# Fitting a nanobody to a four helix bundle protein

A phenylalanine on a loop of the target sits where framework residues and all three binding loops (CDRs) of the starting nanobody meet. The target is a four helix bundle protein from Candidatus Marinimicrobia.

Target sequence: MSNKITAVTDLDIYQMAEKFSDRVWNLVLQFSTFERDTLGKNLVRAADSISLNIAEGFGRFSYRDSLRFSIIARGSFEETKAALRKCFRRGLISREDLKLFAEEIDSFGPKLNAFIGKQRQFVENSHEIHETVTPEYDHTMNKASNFYAEFEIAGTIA

Starting nanobody: QVQLVETGGGLVQAGGSLRLSCVASGGSLSTYNVGWFRQAPGKERDFVAGIAAIGNRIYYQDSVKGRFTISRDNAKNTVYLQMNSLKPEDTAVYYCKAVNFGYSPGEEPSEVWGRGTLVTVSS

Modelled complex:
């Protein structure tokens, strides 16, 4: 396997977001049914959205469109932080676990902002041609796609 | 730096077909997201179809779904747009665009357009 990034899963910022969302998942698994169905559901959705929006941005056809998804990912990161604060106030996360989340947050936040900054800089340097935005992905029209092939290849990764 | 050349444009009667090719030189398209755009005079470049490098994700503008097919042949360093059931409103200059986000070490961020190829669909 090369050091070249040929899949979104090779991207450092994506890997960090995935690790963060997995820790959130494991926290929410400890919640009671009521807690999962309310705050827990929202927390998992927000945390998962970070990496999912980074991945969506990687598949776009302009830096401007890719930047838009990175900004959405940052919004999801902020939502996750707010929900974790609620978790602490409501006694759903220990101080020890909150410290571990805080370390990850302090590592990830600056890297995400730097990632966005590089994209913004490129957009500002290349704004001479106007184009319409790409439509959202339509899974019903991509019958040639083979999602499972990723897992056959990733059998060496996963 | 990748350079793109579009070919396959021309004059065709309504209902006909054309196949556009976007051939790259100076680098491999295998890590690029490649899209086709079209531009009528005085208008913005409208997205038509795109194929992402990862997962072979394919995107189509609603007006061309079922009529146009995009495909990628990395061995030939080429992306194709098969256009069937052509209509006069498909008349435009068609541009190929390739984007590399520069995430891999040694790769440079780039957003490159071809020079375009004219497609004219007569009634």
């Amino acid at each position: 396997m090369s050091n070249k990034i040929t899949a979104v899963t090779d991207l450092d910022i994506y890997q960090m977001a995935e690790k963060f969302s997995d820790r959130v998942w494991n926290l929410v698994l400890q919640f009671s049914t009521f807690e999962r169905d309310t705050l827990g559901k929202n927390l998992v959705r927000a945390a998962d959205s970070i990496s999912l929006n980074i991945a969506e941005g990687f598949g776009r056809f302009s830096y401007r469109d890719s930047l838009r998804f990175s900004i959405i990912a940052r919004g999801s990161f902020e939502e996750t932080k707010a929900a974790l604060r609620k978790c602490f106030r409501r006694g759903l996360i220990s101080r020890e676990d909150l410290k571990l989340f805080a370390e990850e947050i302090d590592s990830f936040g600056p890297k995400l902002n730097a990632f966005i900054g590089k994209q913004r800089q490129f957009v500002e340097n290349s704004h001479e041609i106007h184009e319409t935005v790409t439509p959202e992905y339509d899974h019903t029209m991509n019958k040639a796609s083979n999602f499972y092939a990723e897992f056959e290849i990733a059998g060496t990764i996963a | 730096q990748v350079q793109l050349v579009e070919t396959g444009g021309g004059l065709v009667q309504a209902g006909g077909s054309l196949r556009l090719s976007c051939v790259a030189s100076g680098g491999s398209l295998s890590t690029y997201n490649v899209g086709w755009f079209r531009q009528a005079p005085g208008k913005e470049r409208d997205f038509v179809a795109g194929i992402a490098a990862i997962g072979n994700r394919i995107y189509y503008q609603d007006s061309v779904k079922g009529r146009f097919t995009i495909s990628r042949d990395n061995a030939k360093n080429t992306v194709y747009l098969q256009m069937n059931s052509l209509k006069p409103e498909d008349t435009a200059v068609y541009y190929c665009k390739a984007v590399n986000f520069g995430y891999s070490p040694g790769e440079e961020p780039s957003e490159v357009w071809g020079r375009g190829t004219l497609v004219t669909v007569s009634s």

All structures and binding changes here are computed predictions, and none has been checked by experiment. Residues are numbered sequentially along each chain, without an antibody numbering scheme.

That phenylalanine is target Phe61, flanked by target Phe58 and Tyr63. Every mutation is in the binder, and each trial starts from, and is compared with, the best design so far. When mutations come together, their separate effects can only be inferred.

## The central loop and its aromatic neighbours

Trial 1. Are Asn33His and Glu107Phe favourable or unfavourable for binding?

Result: Strongly unfavourable in the prediction, with no reliable bound structure. In CDR1, Asn33 hydrogen-bonds to the backbone of target Phe58 and Arg60 and rests against Phe61, whereas binder Glu107 has no lasting contact. A bulkier histidine probably cannot reproduce that geometry. Both mutations are dropped.

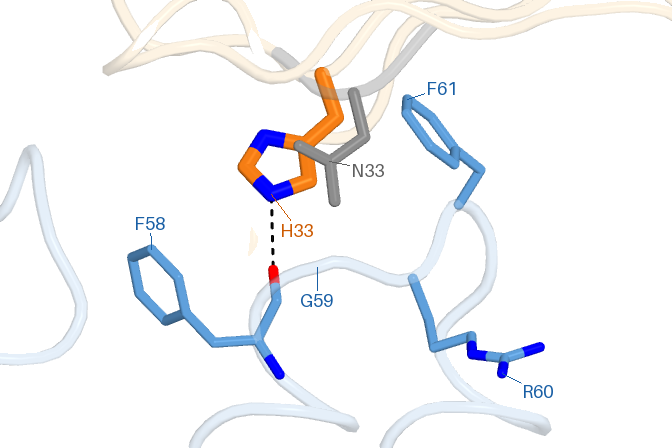
Asn33His beside target Phe58, Arg60 and Phe61, with the old side chain gray, the new one orange and target residues blue. The close-ups each come from a single predicted structure, whose polar contacts are dashed; the discussion ignores those that don't recur across predictions.

Trial 2. Do Ser30Asn, Asn100Leu and Gly102Leu make the nanobody a weaker binder?

Result: No, it is predicted to be stronger, and all three are kept. In CDR3, Gly102 only grazes target Tyr63, but Leu102 lies against target Ile5, Ala7 and Phe58. Covering this nonpolar patch plausibly outweighs a few contacts lost elsewhere. Binder position 30 still makes no stable contact, and position 100 keeps its backbone hydrogen bond to target Tyr63.

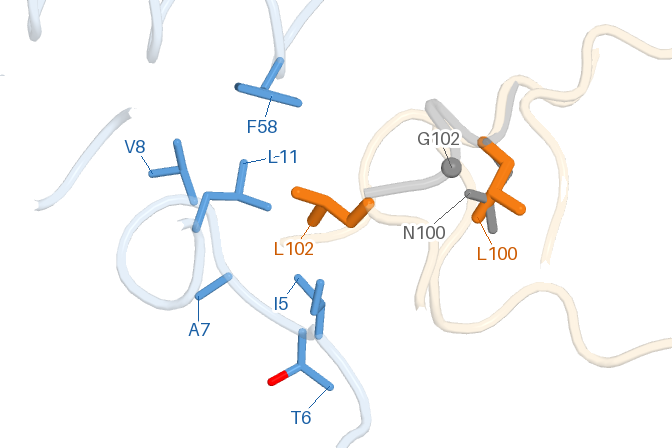
Gly102Leu and Asn100Leu, with target Ile5, Ala7 and Phe58.

Trial 3. Briefly, what do Ile54Val, Phe101His and Glu111Asp do to binding?

Result: They severely impair predicted binding. His101 keeps target Phe58 and hydrogen-bonds to the Arg60 backbone, but loses phenylalanine's packing against Ser62, Tyr63 and Ser66. The shorter Asp111 loses the hydrogen bond to the target Tyr63 backbone, and Val54 in CDR2 gives up target Ala7. Reduced reach may be the shared problem.

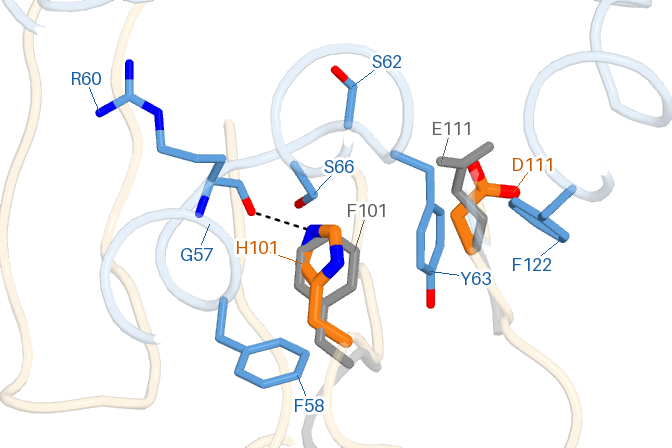
Phe101His and Glu111Asp, with target Phe58, Arg60, Tyr63 and Phe122.

Trial 4. Suppose Ile51Val and Phe101Leu are present. Does the nanobody become a poorer binder?

Result: No, a better one is predicted, and both join the best design so far. Leu101 retains target Phe58, Tyr63 and Ser66, suggesting that a nonpolar side chain suffices there without a ring. Position 51 only brushes target Phe61 either way. Elsewhere, binder Arg57 gains a salt bridge to target Glu56.

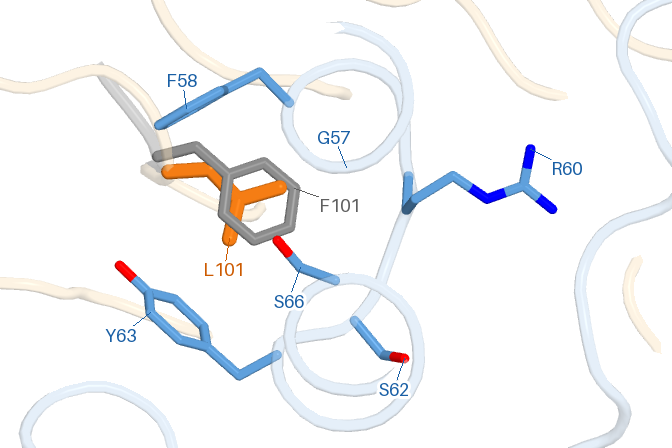
Phe101Leu among target Phe58, Tyr63 and Ser66.

Trial 5. How do Gly50Val, Val51Ile and Pro109Asn affect the bound state?

Result: The modelled bound state is greatly destabilised, and its geometry is uncertain. Valine may crowd target Phe61, which Gly50 lightly touches, while polar asparagine may poorly replace Pro109 against the rings of target Tyr63 and Phe122. Val51Ile merely restores the starting residue.

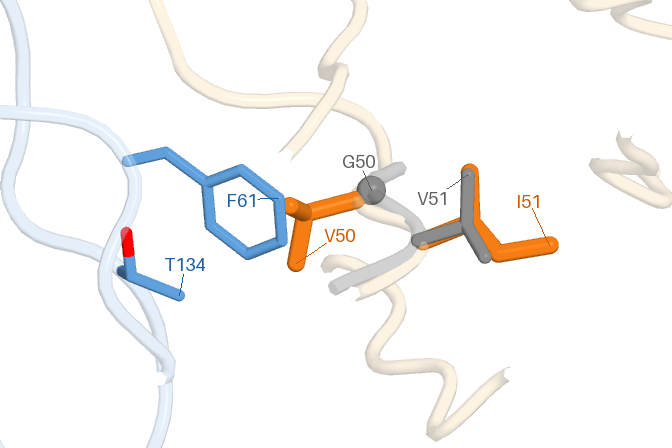
Gly50Val and Val51Ile, with target Phe61 and Thr134.

Trial 6. Are Ala52Ser, Val99Ile and Leu102Ser good or bad for binding?

Result: Very bad, by prediction. Leu102 spans target Ile5, Thr6, Ala7, Leu11 and Phe58, a patch that small, polar serine scarcely reaches. This fits the reading of trial 2, although Ser52 also loosens contact with target Gly59. Ile99 keeps valine's partners.

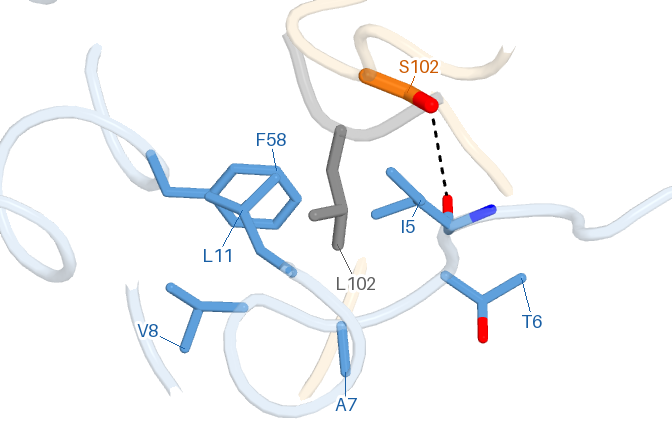
Leu102Ser facing target Ile5, Ala7, Leu11 and Phe58.

Trial 7. In short, how does binding respond to Ile58Pro and Leu101Pro?

Result: Predicted binding falls sharply, and the nanobody shifts. Binder Ile58 makes a backbone hydrogen bond to target Asn142 that Pro58 loses, possibly because proline lacks an amide hydrogen and constrains the chain. Pro101 only skims target Phe58 and gives up Tyr63 and Ser66.

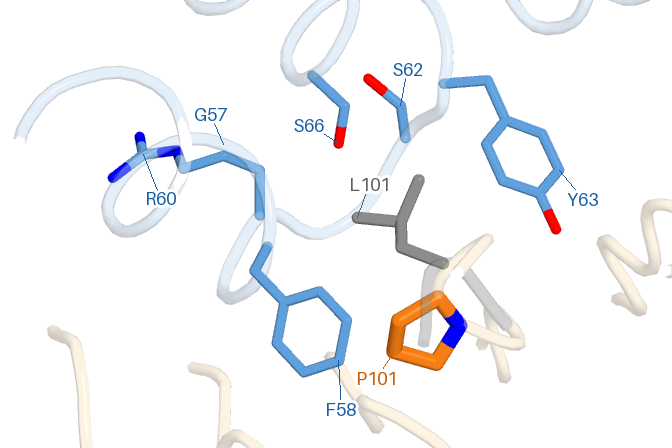
Leu101Pro beside target Phe58, Tyr63 and Ser66.

## The CDR2 face and the target's N-terminal segment

Trial 8. Do Ala52Gln, Tyr59Phe and Ser104Ile weaken binding?

Result: Yes, it is predicted to be much weaker, with an altered pose. Without its hydroxyl, Phe59 loses the hydrogen bond to the target Gly59 backbone; it keeps target Phe61 but leaves Thr134, Glu136 and Tyr137. Ile104 loses serine's packing and its hydrogen bond to the target Ile5 backbone. Gln52 adds its own bond to target Gly59, apparently too little compensation.

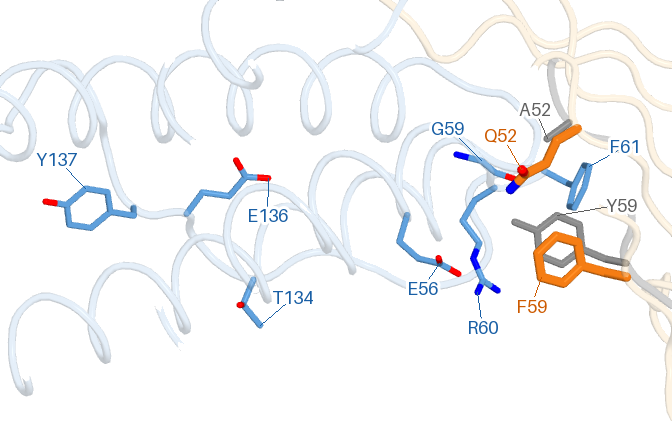
Tyr59Phe and Ala52Gln, with target Gly59, Phe61, Thr134 and Tyr137.

Trial 9. With Ile54Leu, Tyr103His and Ser104Ile, is the nanobody a poorer binder?

Result: Yes, far poorer as modelled, with no dependable pose to inspect. Ile104 again removes the serine hydroxyl, and leucine's different branching may disturb the fit of position 54 against target Val8 and Phe58. Binder Tyr103 makes only glancing contacts beforehand, so its part is unclear.

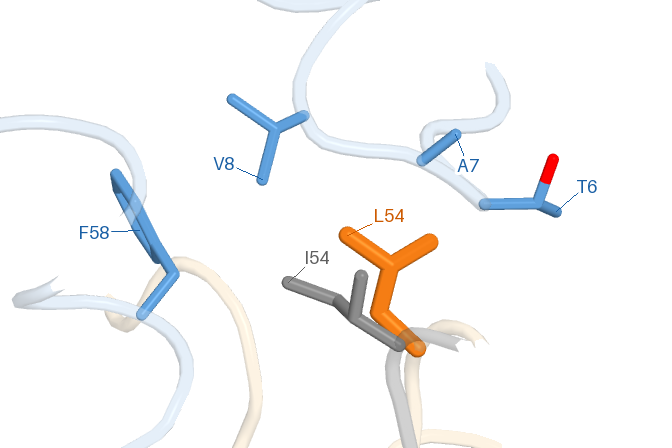
Ile54Leu near target Val8 and Phe58.

Trial 10. What is the impact of Tyr59Ile and Ser104Gly on the bound state?

Result: It is predicted to be destabilised. Ile59 only grazes target Gly59, Arg60 and Phe61, and Gly104 hardly meets target Asn3 and Ile5. Both hydrogen bonds to the target backbone disappear, as in trial 8, suggesting that one or both hydroxyls matter.

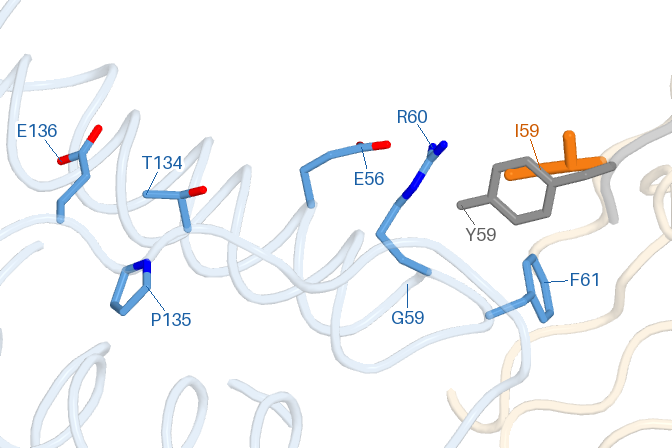
Tyr59Ile beside target Gly59, Arg60, Phe61 and Thr134.

## CDR3 from base to tip

Trial 11. Do Lys97Arg and Pro105His favour or disfavour binding?

Result: They heavily disfavour it in the model, which finds no trustworthy placement. Lys97 both hydrogen-bonds to the target Phe61 backbone and forms a salt bridge with target Glu131. Arginine keeps the charge, but its broader tip may not fit. Replacing Pro105, which rests on target Asn3, could also reshape CDR3.

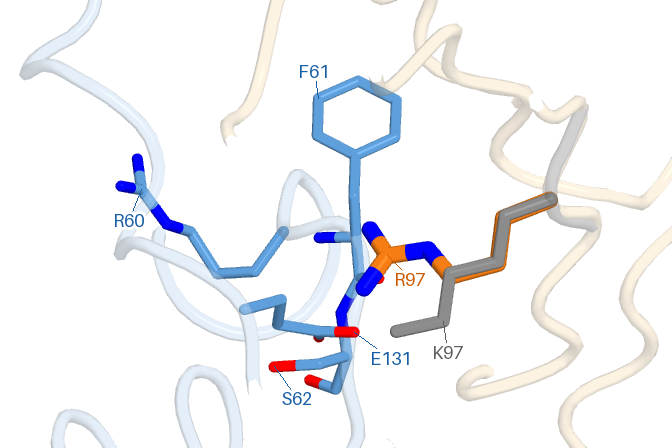
Lys97Arg with target Phe61 and Glu131.

Trial 12. Do Ser104Tyr and Pro105Thr make a weaker binder?

Result: Yes, a much weaker one is expected. Tyr104 still touches target Ile5 but loses the backbone hydrogen bond and the contact with target Lys4, so a hydroxyl on a long side chain seems no substitute for serine's. Thr105 keeps target Asn3. Framework contacts with target Ile129, His130 and Glu131 are also lost.

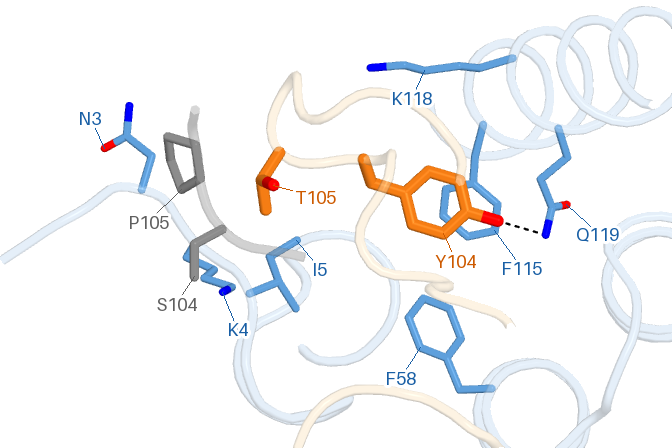
Ser104Tyr and Pro105Thr along target Asn3, Lys4 and Ile5.

Trial 13. Briefly, what do Val34Ile, Val99Ile and Pro109Leu mean for binding?

Result: They impair it, as computed. The local contacts do not explain why: positions 34 and 99 keep their partners, and Leu109 adds target Lys118 to Tyr63 and Phe122. The cost may be indirect, since binder Arg57 loses its salt bridge and binder Leu101 leaves target Ser66.

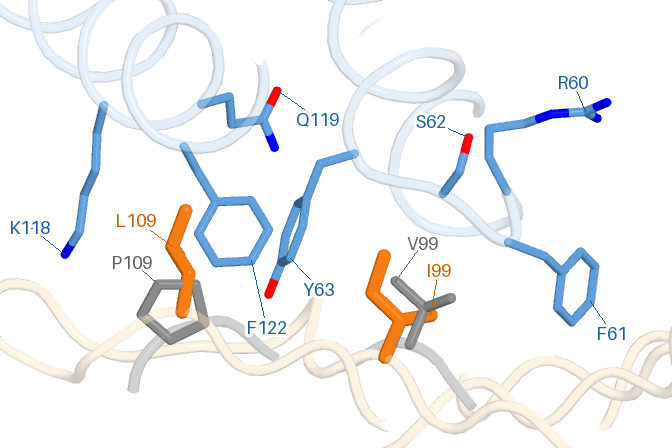
Val99Ile and Pro109Leu, with target Phe61, Tyr63, Lys118 and Phe122.

## CDR1 and the polar contacts around the central loop

Trial 14. Suppose the nanobody carries Asn33Asp and Ser104Leu. Does it bind less well?

Result: Yes, far less well by prediction, and no credible complex emerges. Aspartate matches asparagine's size but cannot normally donate hydrogen bonds, which the backbone at target Phe58 and Arg60 probably requires. Leu104 also lacks the hydroxyl that bonds to target Ile5, so either mutation could be responsible.

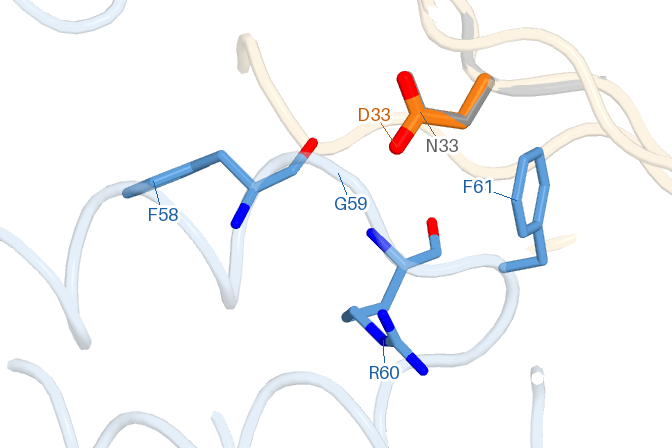
Asn33Asp beside target Phe58, Gly59, Arg60 and Phe61.

Trial 15. How does the bound state fare with Gly55Ser and Lys97Met?

Result: It is strongly destabilised in the prediction. Uncharged Met97 lies against target Phe61 but forms neither the backbone hydrogen bond nor the salt bridge to target Glu131. Packing alone seems insufficient here. Ser55 loses only a faint contact with target Ser145, while several framework contacts also go.

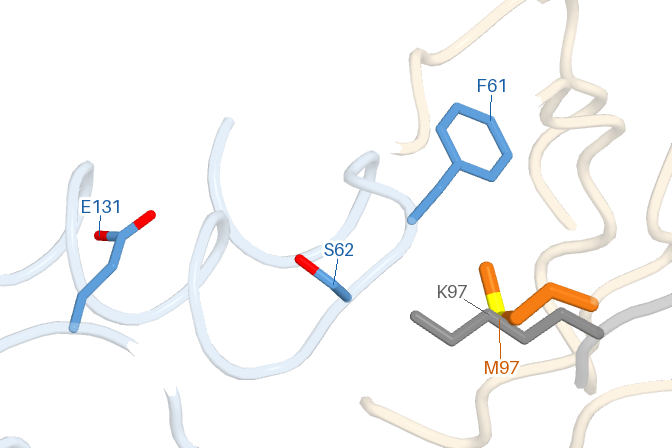
Lys97Met with target Phe61, Ser62 and Glu131.

Trial 16. Are Thr31Tyr and Val34Leu favourable or unfavourable for binding?

Result: Unfavourable, as modelled. Thr31 just brushes target Ile5, whereas Tyr31 settles against target Lys4 and Thr6. Position 34 stays at the fringe of target Phe61. These contacts leave the decline unexplained, and show that added contact need not improve a design.

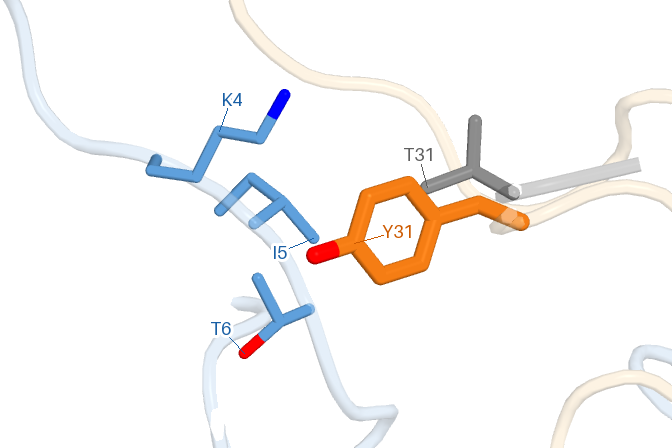
Thr31Tyr near target Lys4, Ile5 and Thr6.

## The whole interface

The best design overall comes from trial 4 and carries Ser30Asn, Ile51Val, Asn100Leu, Phe101Leu and Gly102Leu. It is predicted to bind far better than the start, with a confidently modelled interface.

Final sequence: QVQLVETGGGLVQAGGSLRLSCVASGGSLNTYNVGWFRQAPGKERDFVAGVAAIGNRIYYQDSVKGRFTISRDNAKNTVYLQMNSLKPEDTAVYYCKAVLLLYSPGEEPSEVWGRGTLVTVSS

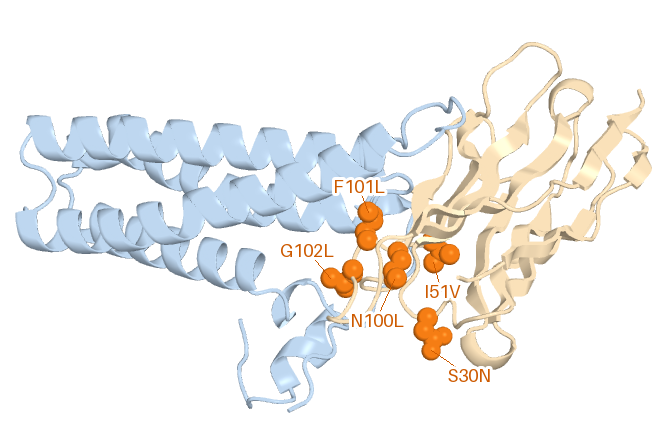
The final complex, with the target pale blue, the binder pale orange and side chains that differ from the start as orange spheres.

The predictions favour nonpolar bulk in the middle of CDR3: binder Leu101 against target Phe58 and Tyr63, and binder Leu102 across the patch around target Ile5, Ala7 and Leu11. Binder Ile54, Val99 and Pro109 extend this packing, while the framework lies along target residues 129 to 135.

They also favour precisely sized polar side chains that reach the target's backbone. Binder Asn33 bonds to target Phe58 and Arg60, and binder Tyr59, Lys97, Ser104 and Glu111 bond to target Gly59, Phe61, Ile5 and Tyr63 respectively. Binder Arg57, Lys65 and Lys97 add positive charges opposite target Glu56, Asp138 and Glu131.

No mutation is tested alone, so the cautions remain inferences. The predictions argue against histidine or proline at binder position 101, a small side chain at 102, and proline at 58. They also favour leaving the hydrogen-bonding side chains intact, since even close substitutes such as Asn33Asp, Tyr59Phe, Lys97Arg and Glu111Asp appear only in designs predicted to bind much more weakly.